Design review of a nanobody against a Flavobacterium NIPSNAP family protein

Target sequence: MITCHLKYVIDPYQLEVFEDYGKRWIKIVNRLGGQHHGYFMPSEGANNIAYALFSFPSFADYENYRKAMFSKDDKECVDAFKLAEDTRCIISYERTFLSPVFE

Starting nanobody: QVQLQESGGGLVQAGGSLRLSCAASGRTFLDDAMGWFRQAPGKEREFVAAVNLNLGSTYYADSVKGRFTISRDNAKNTVFLQMNSLKPEDTAVYYCAGNLIEKELTDPSKVDYWGKGTQVTVSS

Structure prediction before any mutation:
């Protein structure tokens, strides 16, 4: 099992847009064979940093997800990418793959 | 582990157009941004253009802005550079660059993967 960790630098004046973006990706990841652990919005501290975590059974499953998410025929994915592109709510991000440990 | 292969270079008259392609293979899902650098004889390798593969943001060197357009087809792991209104000054070897760091796009020392390069020659 692998976990994808995303750290987002977001536009603090567009937190509601980014929240909508996150809700869309939770549904998409879960539909495309992943397990989404949530988006974590700014609360106390920095007002422009958010996180997301989701898992796949293997890197091969993640590769299949990545191909599917870029399909021009998948309207949910196309609309989610367009939301971020049109609004520029995401300034930058960092993607890291982790090995999860559960009890 | 990532391999980059450029195509589409050649000889063209000033004012003409060329389209470069860069096909990526391997673990391309680790890449955040890809782009193009160029190197003219006797000069340093310089930034031309980049695109963020997830956000779609595009970036251009001032010398090519308005004439060049970068695009991507993520389903095919391919990045394109449409070069219009070409000038003799655009003559160089064009290199595809992978896994670019958005905050350091113009620094060739921060590029993780290079293609082999494709020659573009613009005659007057």
């Amino acid at each position: 099992m692998i976990t994808c960790h995303l750290k987002y630098v977001i536009d603090p004046y567009q937190l509601e847009v980014f929240e909508d973006y996150g809700k869309r990706w939770i549904k998409i990841v879960n539909r495309l064979g992943g397990q989404h652990h949530g988006y974590f919005m700014p609360s106390e501290g920095a007002n422009n940093i958010a996180y997301a975590l989701f898992s796949f059974p293997s890197f091969a499953d993640y590769e299949n997800y990545r191909k599917a998410m870029f399909s021009k025929d998948d309207k949910e994915c196309v609309d989610a990418f367009k939301l971020a592109e049109d609004t520029r709510c995401i300034i930058s991000y960092e993607r890291t793959f982790l090995s999860p440990v559960f009890e | 582990q990532v391999q980059l292969q450029e195509s589409g270079g050649g000889l063209v008259q000033a004012g003409g157009s060329l389209r470069l392609s860069c096909a990526a293979s391997g673990r391309t899902f680790l890449d955040d941004a890809m782009g193009w650098f160029r190197q003219a004889p006797g000069k340093e390798r310089e930034f031309v253009a980049a695109v963020n593969l997830n956000l779609g943001s595009t970036y251009y060197a001032d010398s090519v802005k308005g004439r060049f357009t970068i695009s991507r087809d993520n389903a095919k792991n391919t990045v394109f550079l449409q070069m219009n209104s070409l000038k003799p000054e655009d003559t160089a070897v064009y290199y595809c660059a992978g896994n670019l760091i958005e905050k350091e796009l113009t620094d060739p020392s921060k590029v993780d993967y290079w293609g082999k390069g494709t020659q573009v020659t613009v005659s007057s």

The site on this NIPSNAP family protein spans helical residues, including F59, Y62, E63, R66, F70, F81 and E85, a loop carrying R88 and I90, and a strand carrying Y93, R95 and F97. The nanobody starts with CDR1 against the F59 and F97 region and CDR2 against R88, I90 and Y93. Numbering is sequential along each chain, with no antibody scheme applied, and every change is in the binder. All structures and binding effects here, however plausible, are computed and have not been measured.

1. Model output for S57K: impaired binding to the target. In the starting design, S57 of CDR2 hydrogen bonds to target R88. With lysine there, the complex has no reliable pose. A positive charge beside the arginine is a plausible cause, and the starting sequence remains the working design.

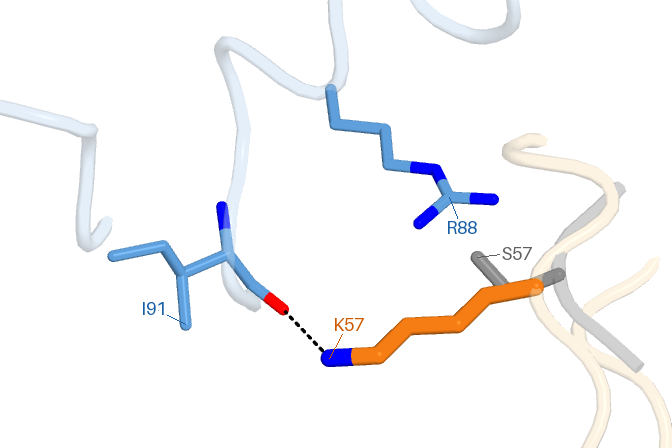
S57K near target R88 and I91, with the old side chain gray, the new one orange and target residues blue. The close-ups each come from a single predicted structure, whose polar contacts are dashed; a bond that most other predictions lack is treated as absent in the text.

2. F29E+L55G is expected to weaken the complex greatly. F29 of CDR1 lies against target F59, Y62, E63 and F97, while L55 of CDR2 covers target I90 and Y93. The candidate cannot be placed with confidence. Glutamate brings charge into a largely aromatic patch and glycine removes a hydrophobic side chain, so either could be responsible.

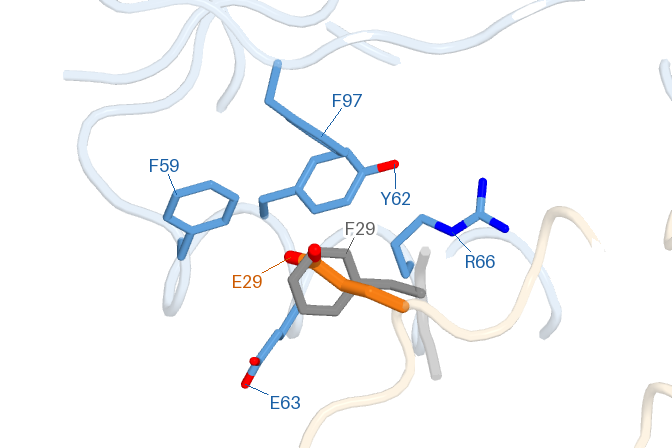
F29E with target F59, Y62, E63, R66 and F97.

3. Against the working design, D31T raises predicted affinity. D31 of CDR1 only grazes target R66, and threonine grazes R66 and R95. These marginal contacts do not explain the gain, though a neutral residue may be easier than aspartate to shield partly from water. D31T enters the working design.

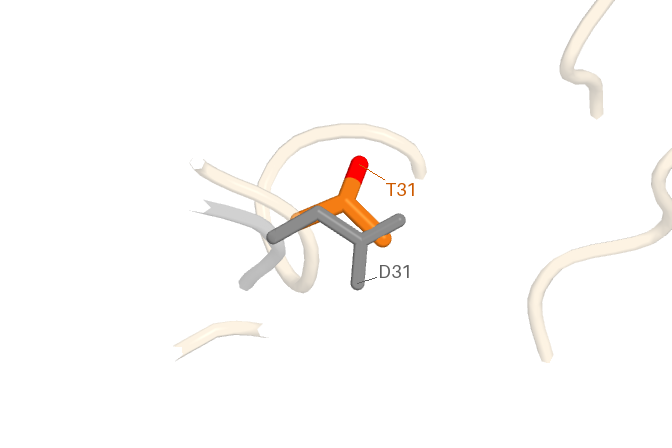
D31T, with no target residue close enough to be drawn.

4. With F29Y+L55P, predicted affinity falls sharply. In the working design, F29 meets target F59, Y62, E63, R66 and F97, and its backbone hydrogen bonds to target R95. L55 still covers target I90 and Y93. No dependable pose emerges for the candidate. Tyrosine adds only a hydroxyl, whereas proline restricts the backbone and could distort CDR2, but this pair alone cannot separate the effects.

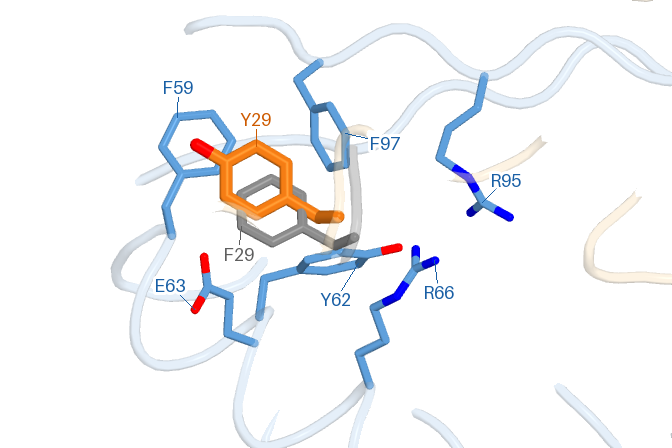
F29Y with target F59, Y62, E63, R66, R95 and F97.

5. Model output for F29M+L55F: severely impaired binding. M29 keeps the backbone bond to target R95 but loses the packing of the ring. F55 retains target I90 and Y93 and also reaches Y21 and A84. The pose shifts, with binder N54 leaving target Y93 for F70 and F81. The lost aromatic packing may outweigh the new contacts, or the bulkier F55 may displace the binder.

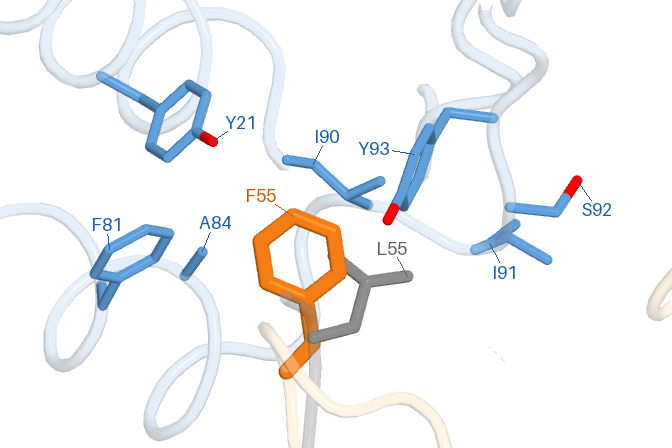
L55F with target Y21, F81, A84, I90 and Y93.

6. R27M+L53R is expected to leave the complex much weaker. R27 of CDR1 only brushes target F59, and L53 of CDR2 only brushes target F70, yet replacing both leaves the pose uncertain. Such light contacts explain little. Arginine at 53 may be unwelcome near target R66, or either original residue may support its own loop.

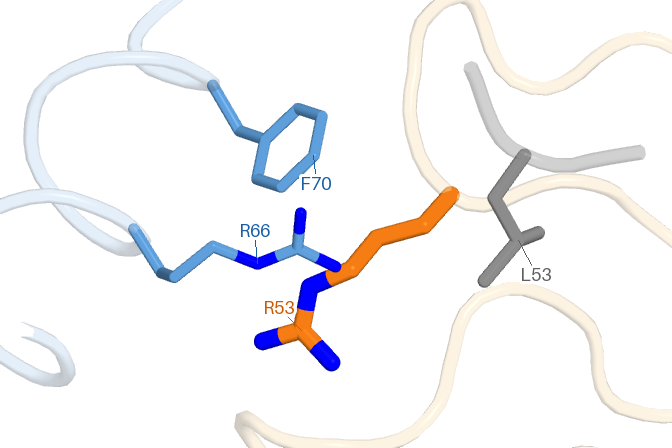
L53R with target R66 and F70.

7. Relative to the working design, D32Y+G56S lowers predicted affinity by a wide margin. D32 of CDR1 forms salt bridges with target R66 and R95, and both hydrogen bonds to and rests against target Y93. G56 of CDR2 lies just within reach of target E85 and R88. The candidate has no trustworthy pose. Losing the carboxylate between the arginines is a likely cause, although serine may also disturb the loop.

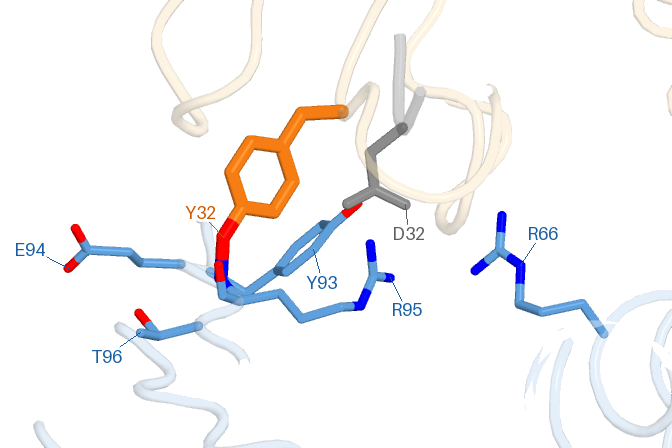
D32Y with target R66, Y93 and R95.

8. With G56W+L100Y, computed affinity drops steeply. Tryptophan packs against target F81 and E85, which glycine cannot do, while position 100 in CDR3 has no stable target contact before or after. Binder N54 gains a hydrogen bond to target R66, and binder E102 meets target Y93. However, binder D32 loses its hydrogen bond to Y93, and framework R72 loses its salt bridge to target E85. The large ring may gain its packing at the expense of those polar links.

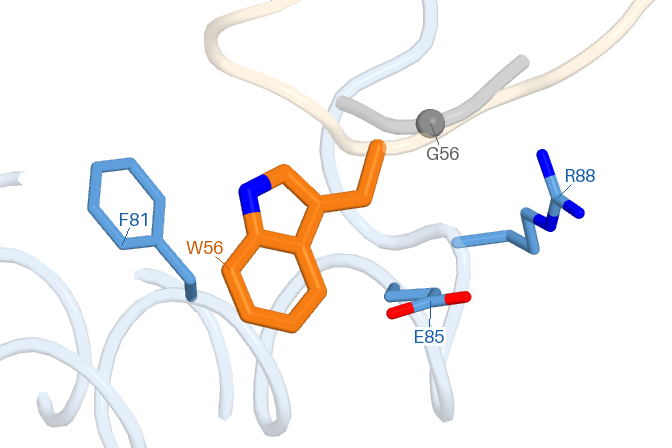
G56W with target F81, E85 and R88.

9. Model output for F29Y: essentially unaltered binding. Tyrosine reproduces the packing against target F59, Y62, E63, R66 and F97 and keeps the backbone bond to R95. The patch appears to accept either ring, which points to L55P as the main liability in candidate 4. The working design keeps F29.

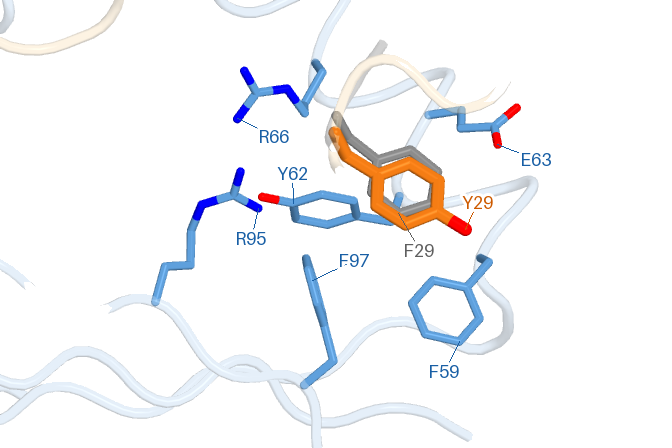
F29Y among target F59, Y62, E63, R66, R95 and F97.

10. F29R+G56D is expected to destabilize the complex heavily, and its pose is unreliable. Arginine replaces the ring in the aromatic patch with a positive charge near target R66. Aspartate replaces a flexible glycine with a negative charge near target E85. Either could be costly, and their shares are unknown.

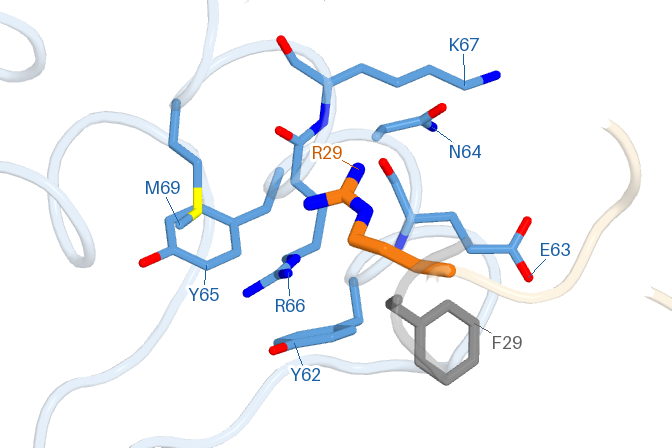
F29R laid onto the earlier design's pose, with target Y62, E63, R66 and K67.

11. Compared with the working design, G56R+L100Y lowers predicted affinity. R56 goes beyond the glancing contacts of glycine, packing against target F81 and E85 and forming a salt bridge with E85. Y100 now reaches target F97, and the backbone of binder T31 bonds to target R66. These gains do not account for the decline. The loss is smaller than in candidate 8, which shares L100Y, so arginine seems better tolerated than tryptophan at 56.

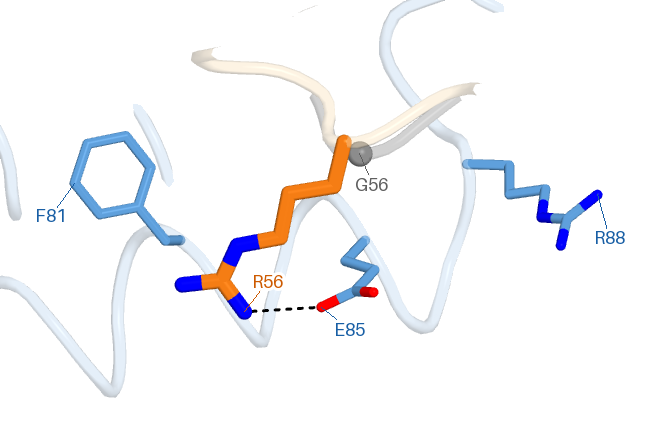
G56R with target F81, E85 and R88.

12. With N54I+S57Q, predicted affinity rises. N54 of CDR2 hydrogen bonds to and lies against target Y93. Isoleucine gives up that bond but packs against target F70, F81 and Y93, an aromatic cluster that should suit a nonpolar side chain. Q57 rests against target R88 where serine made a hydrogen bond, and the backbone of binder T31 gains a bond to target R66. Neither change is tested alone, and both join the working design.

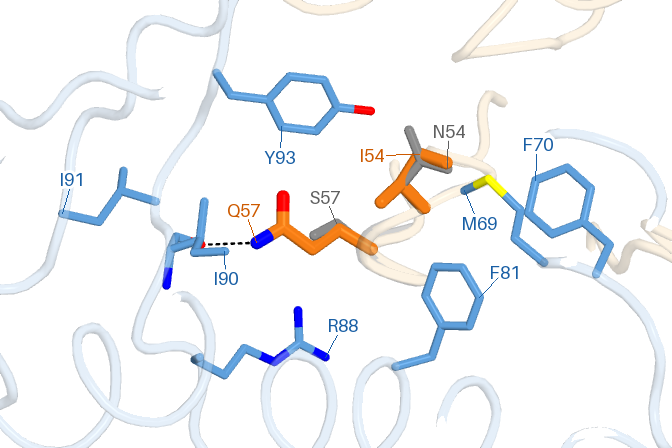
N54I+S57Q with target F70, F81, R88, I90 and Y93.

13. Model output for T28Y+L30I: impaired binding. In CDR1, T28 only skims target R66, and L30 packs against target F97. Y28 now lies on target F59 and binder R27 meets target E63, but I30 loses F97 and merely skims R95. Binder F29 also loses target F59, Y62 and E63. The loop seems to rearrange at the expense of its main aromatic contact, so the working design stands.

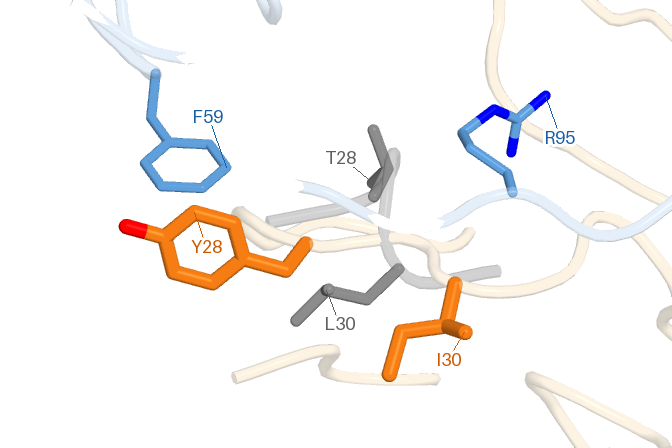
T28Y+L30I with target F59 and R95, the old binder laid onto the new pose.

14. T31Q+E102I is expected to leave the strength of the complex about the same. Q31 preserves the backbone bond to target R66. E102 of CDR3 packs against target Y93 and E94 and hydrogen bonds to the E94 backbone, while isoleucine makes no lasting contact. Those CDR3 contacts appear to be worth little, unless the changes offset each other. Neither is kept.

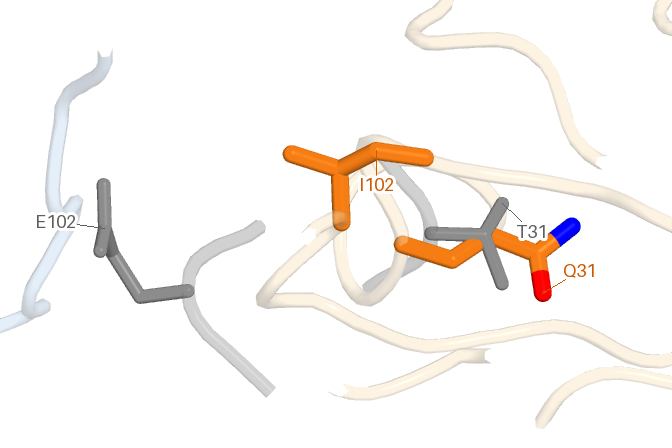
T31Q+E102I, the old binder laid onto the new pose, with no target residue close enough to be drawn.

15. Taking the working design as the baseline, T31I keeps predicted affinity roughly level. The hydrogen bond to target R66 comes from the backbone and survives, so the threonine hydroxyl seems unnecessary. T31 stays.

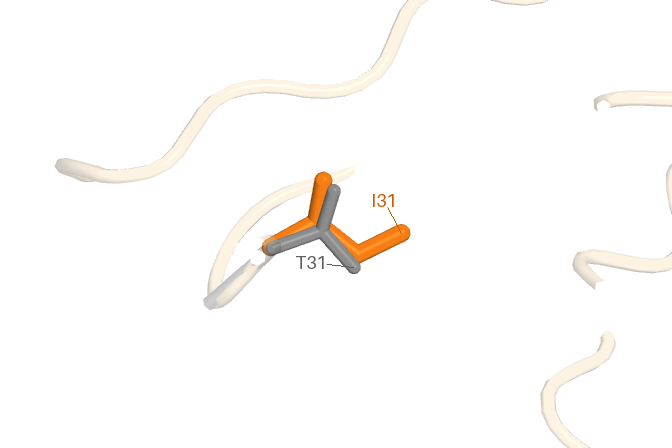
T31I, with no target residue near enough to appear.

16. With I101V, predicted affinity stays about where it was. I101 of CDR3 has only a faint contact with target R95, and the shorter valine has no persistent one. There appears to be little to lose by trimming this side chain, and the working design is unchanged.

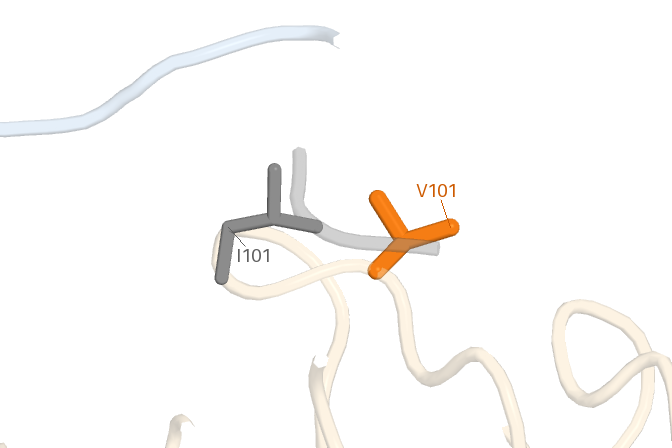
I101V, the old binder laid onto the new pose, with no target residue close enough to be drawn.

17. Model output for F29Y+L55I: improved binding. Y29 keeps the packing against target F59, Y62, E63, R66 and F97 and makes the backbone bond to R95, which F29 lacks in the current working design. I55 still covers target I90 and Y93, and the backbones of I55 and G56 now bond to target R88. Binder N52 gains packing and a hydrogen bond with target Y93. F29Y alone is neutral in an earlier background, which suggests that the β-branched isoleucine helps seat CDR2, but L55I is never tested alone. Both changes are kept.

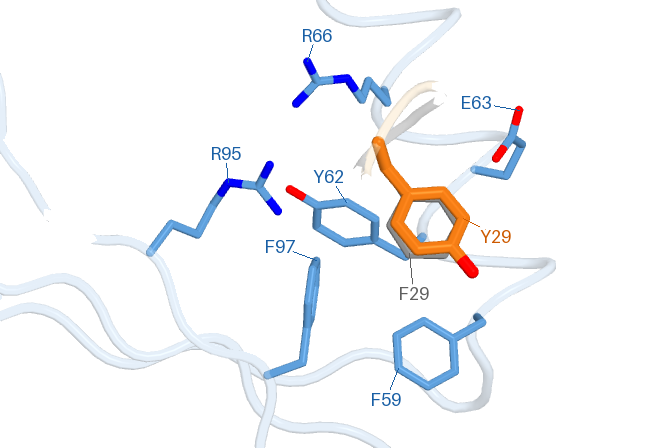
F29Y beside target F59, Y62, E63, R66, R95 and F97.

Candidate 17 is the best design overall, carrying F29Y+D31T+N54I+L55I+S57Q. It has a confidently modelled interface and is predicted to bind far better than the starting nanobody.

Final nanobody: QVQLQESGGGLVQAGGSLRLSCAASGRTYLTDAMGWFRQAPGKEREFVAAVNLIIGQTYYADSVKGRFTISRDNAKNTVFLQMNSLKPEDTAVYYCAGNLIEKELTDPSKVDYWGKGTQVTVSS

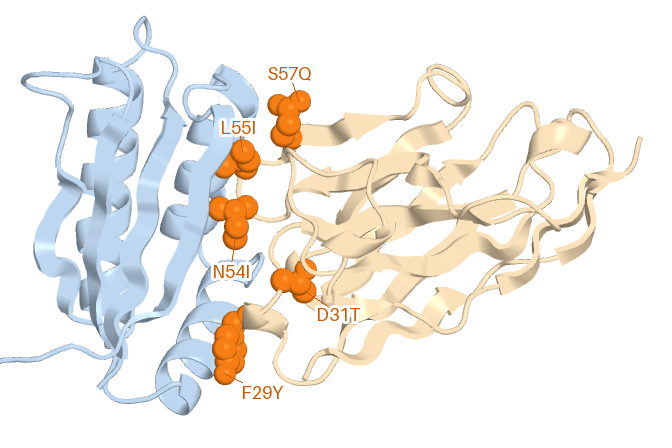
The whole final complex, with the target pale blue, the binder pale orange and side chains that differ from the start as orange spheres.

The predictions favor an interface carried by CDR1 and CDR2. In CDR1, they favor phenylalanine or tyrosine at 29 against target F59, Y62 and F97, and aspartate at 32 to engage target R66, R95 and Y93. Position 31 bonds through its backbone and accepts several neutral side chains.

In CDR2, the favored design has N52 on target Y93, isoleucine at 54 against the target F70, F81 and Y93 cluster, and isoleucine at 55 over target I90 and Y93. Glycine at 56 and neutral, polar glutamine at 57 both hydrogen bond to target R88 in the final model. The framework adds salt bridges from binder R72 to target E85 and binder D73 to target K72, while binder N74 rests on target F70. The CDR3 changes tried bring no predicted gain.

The predictions argue against lysine at 57 and proline at 55. Other cautions rest on paired changes and are less certain: avoid nonaromatic residues at 29, glycine or phenylalanine at 55, arginine at 53, bulk at 28, and replacing L30, D32 or G56. Added contacts deserve particular suspicion when they displace the ring at 29 or the polar links of D32.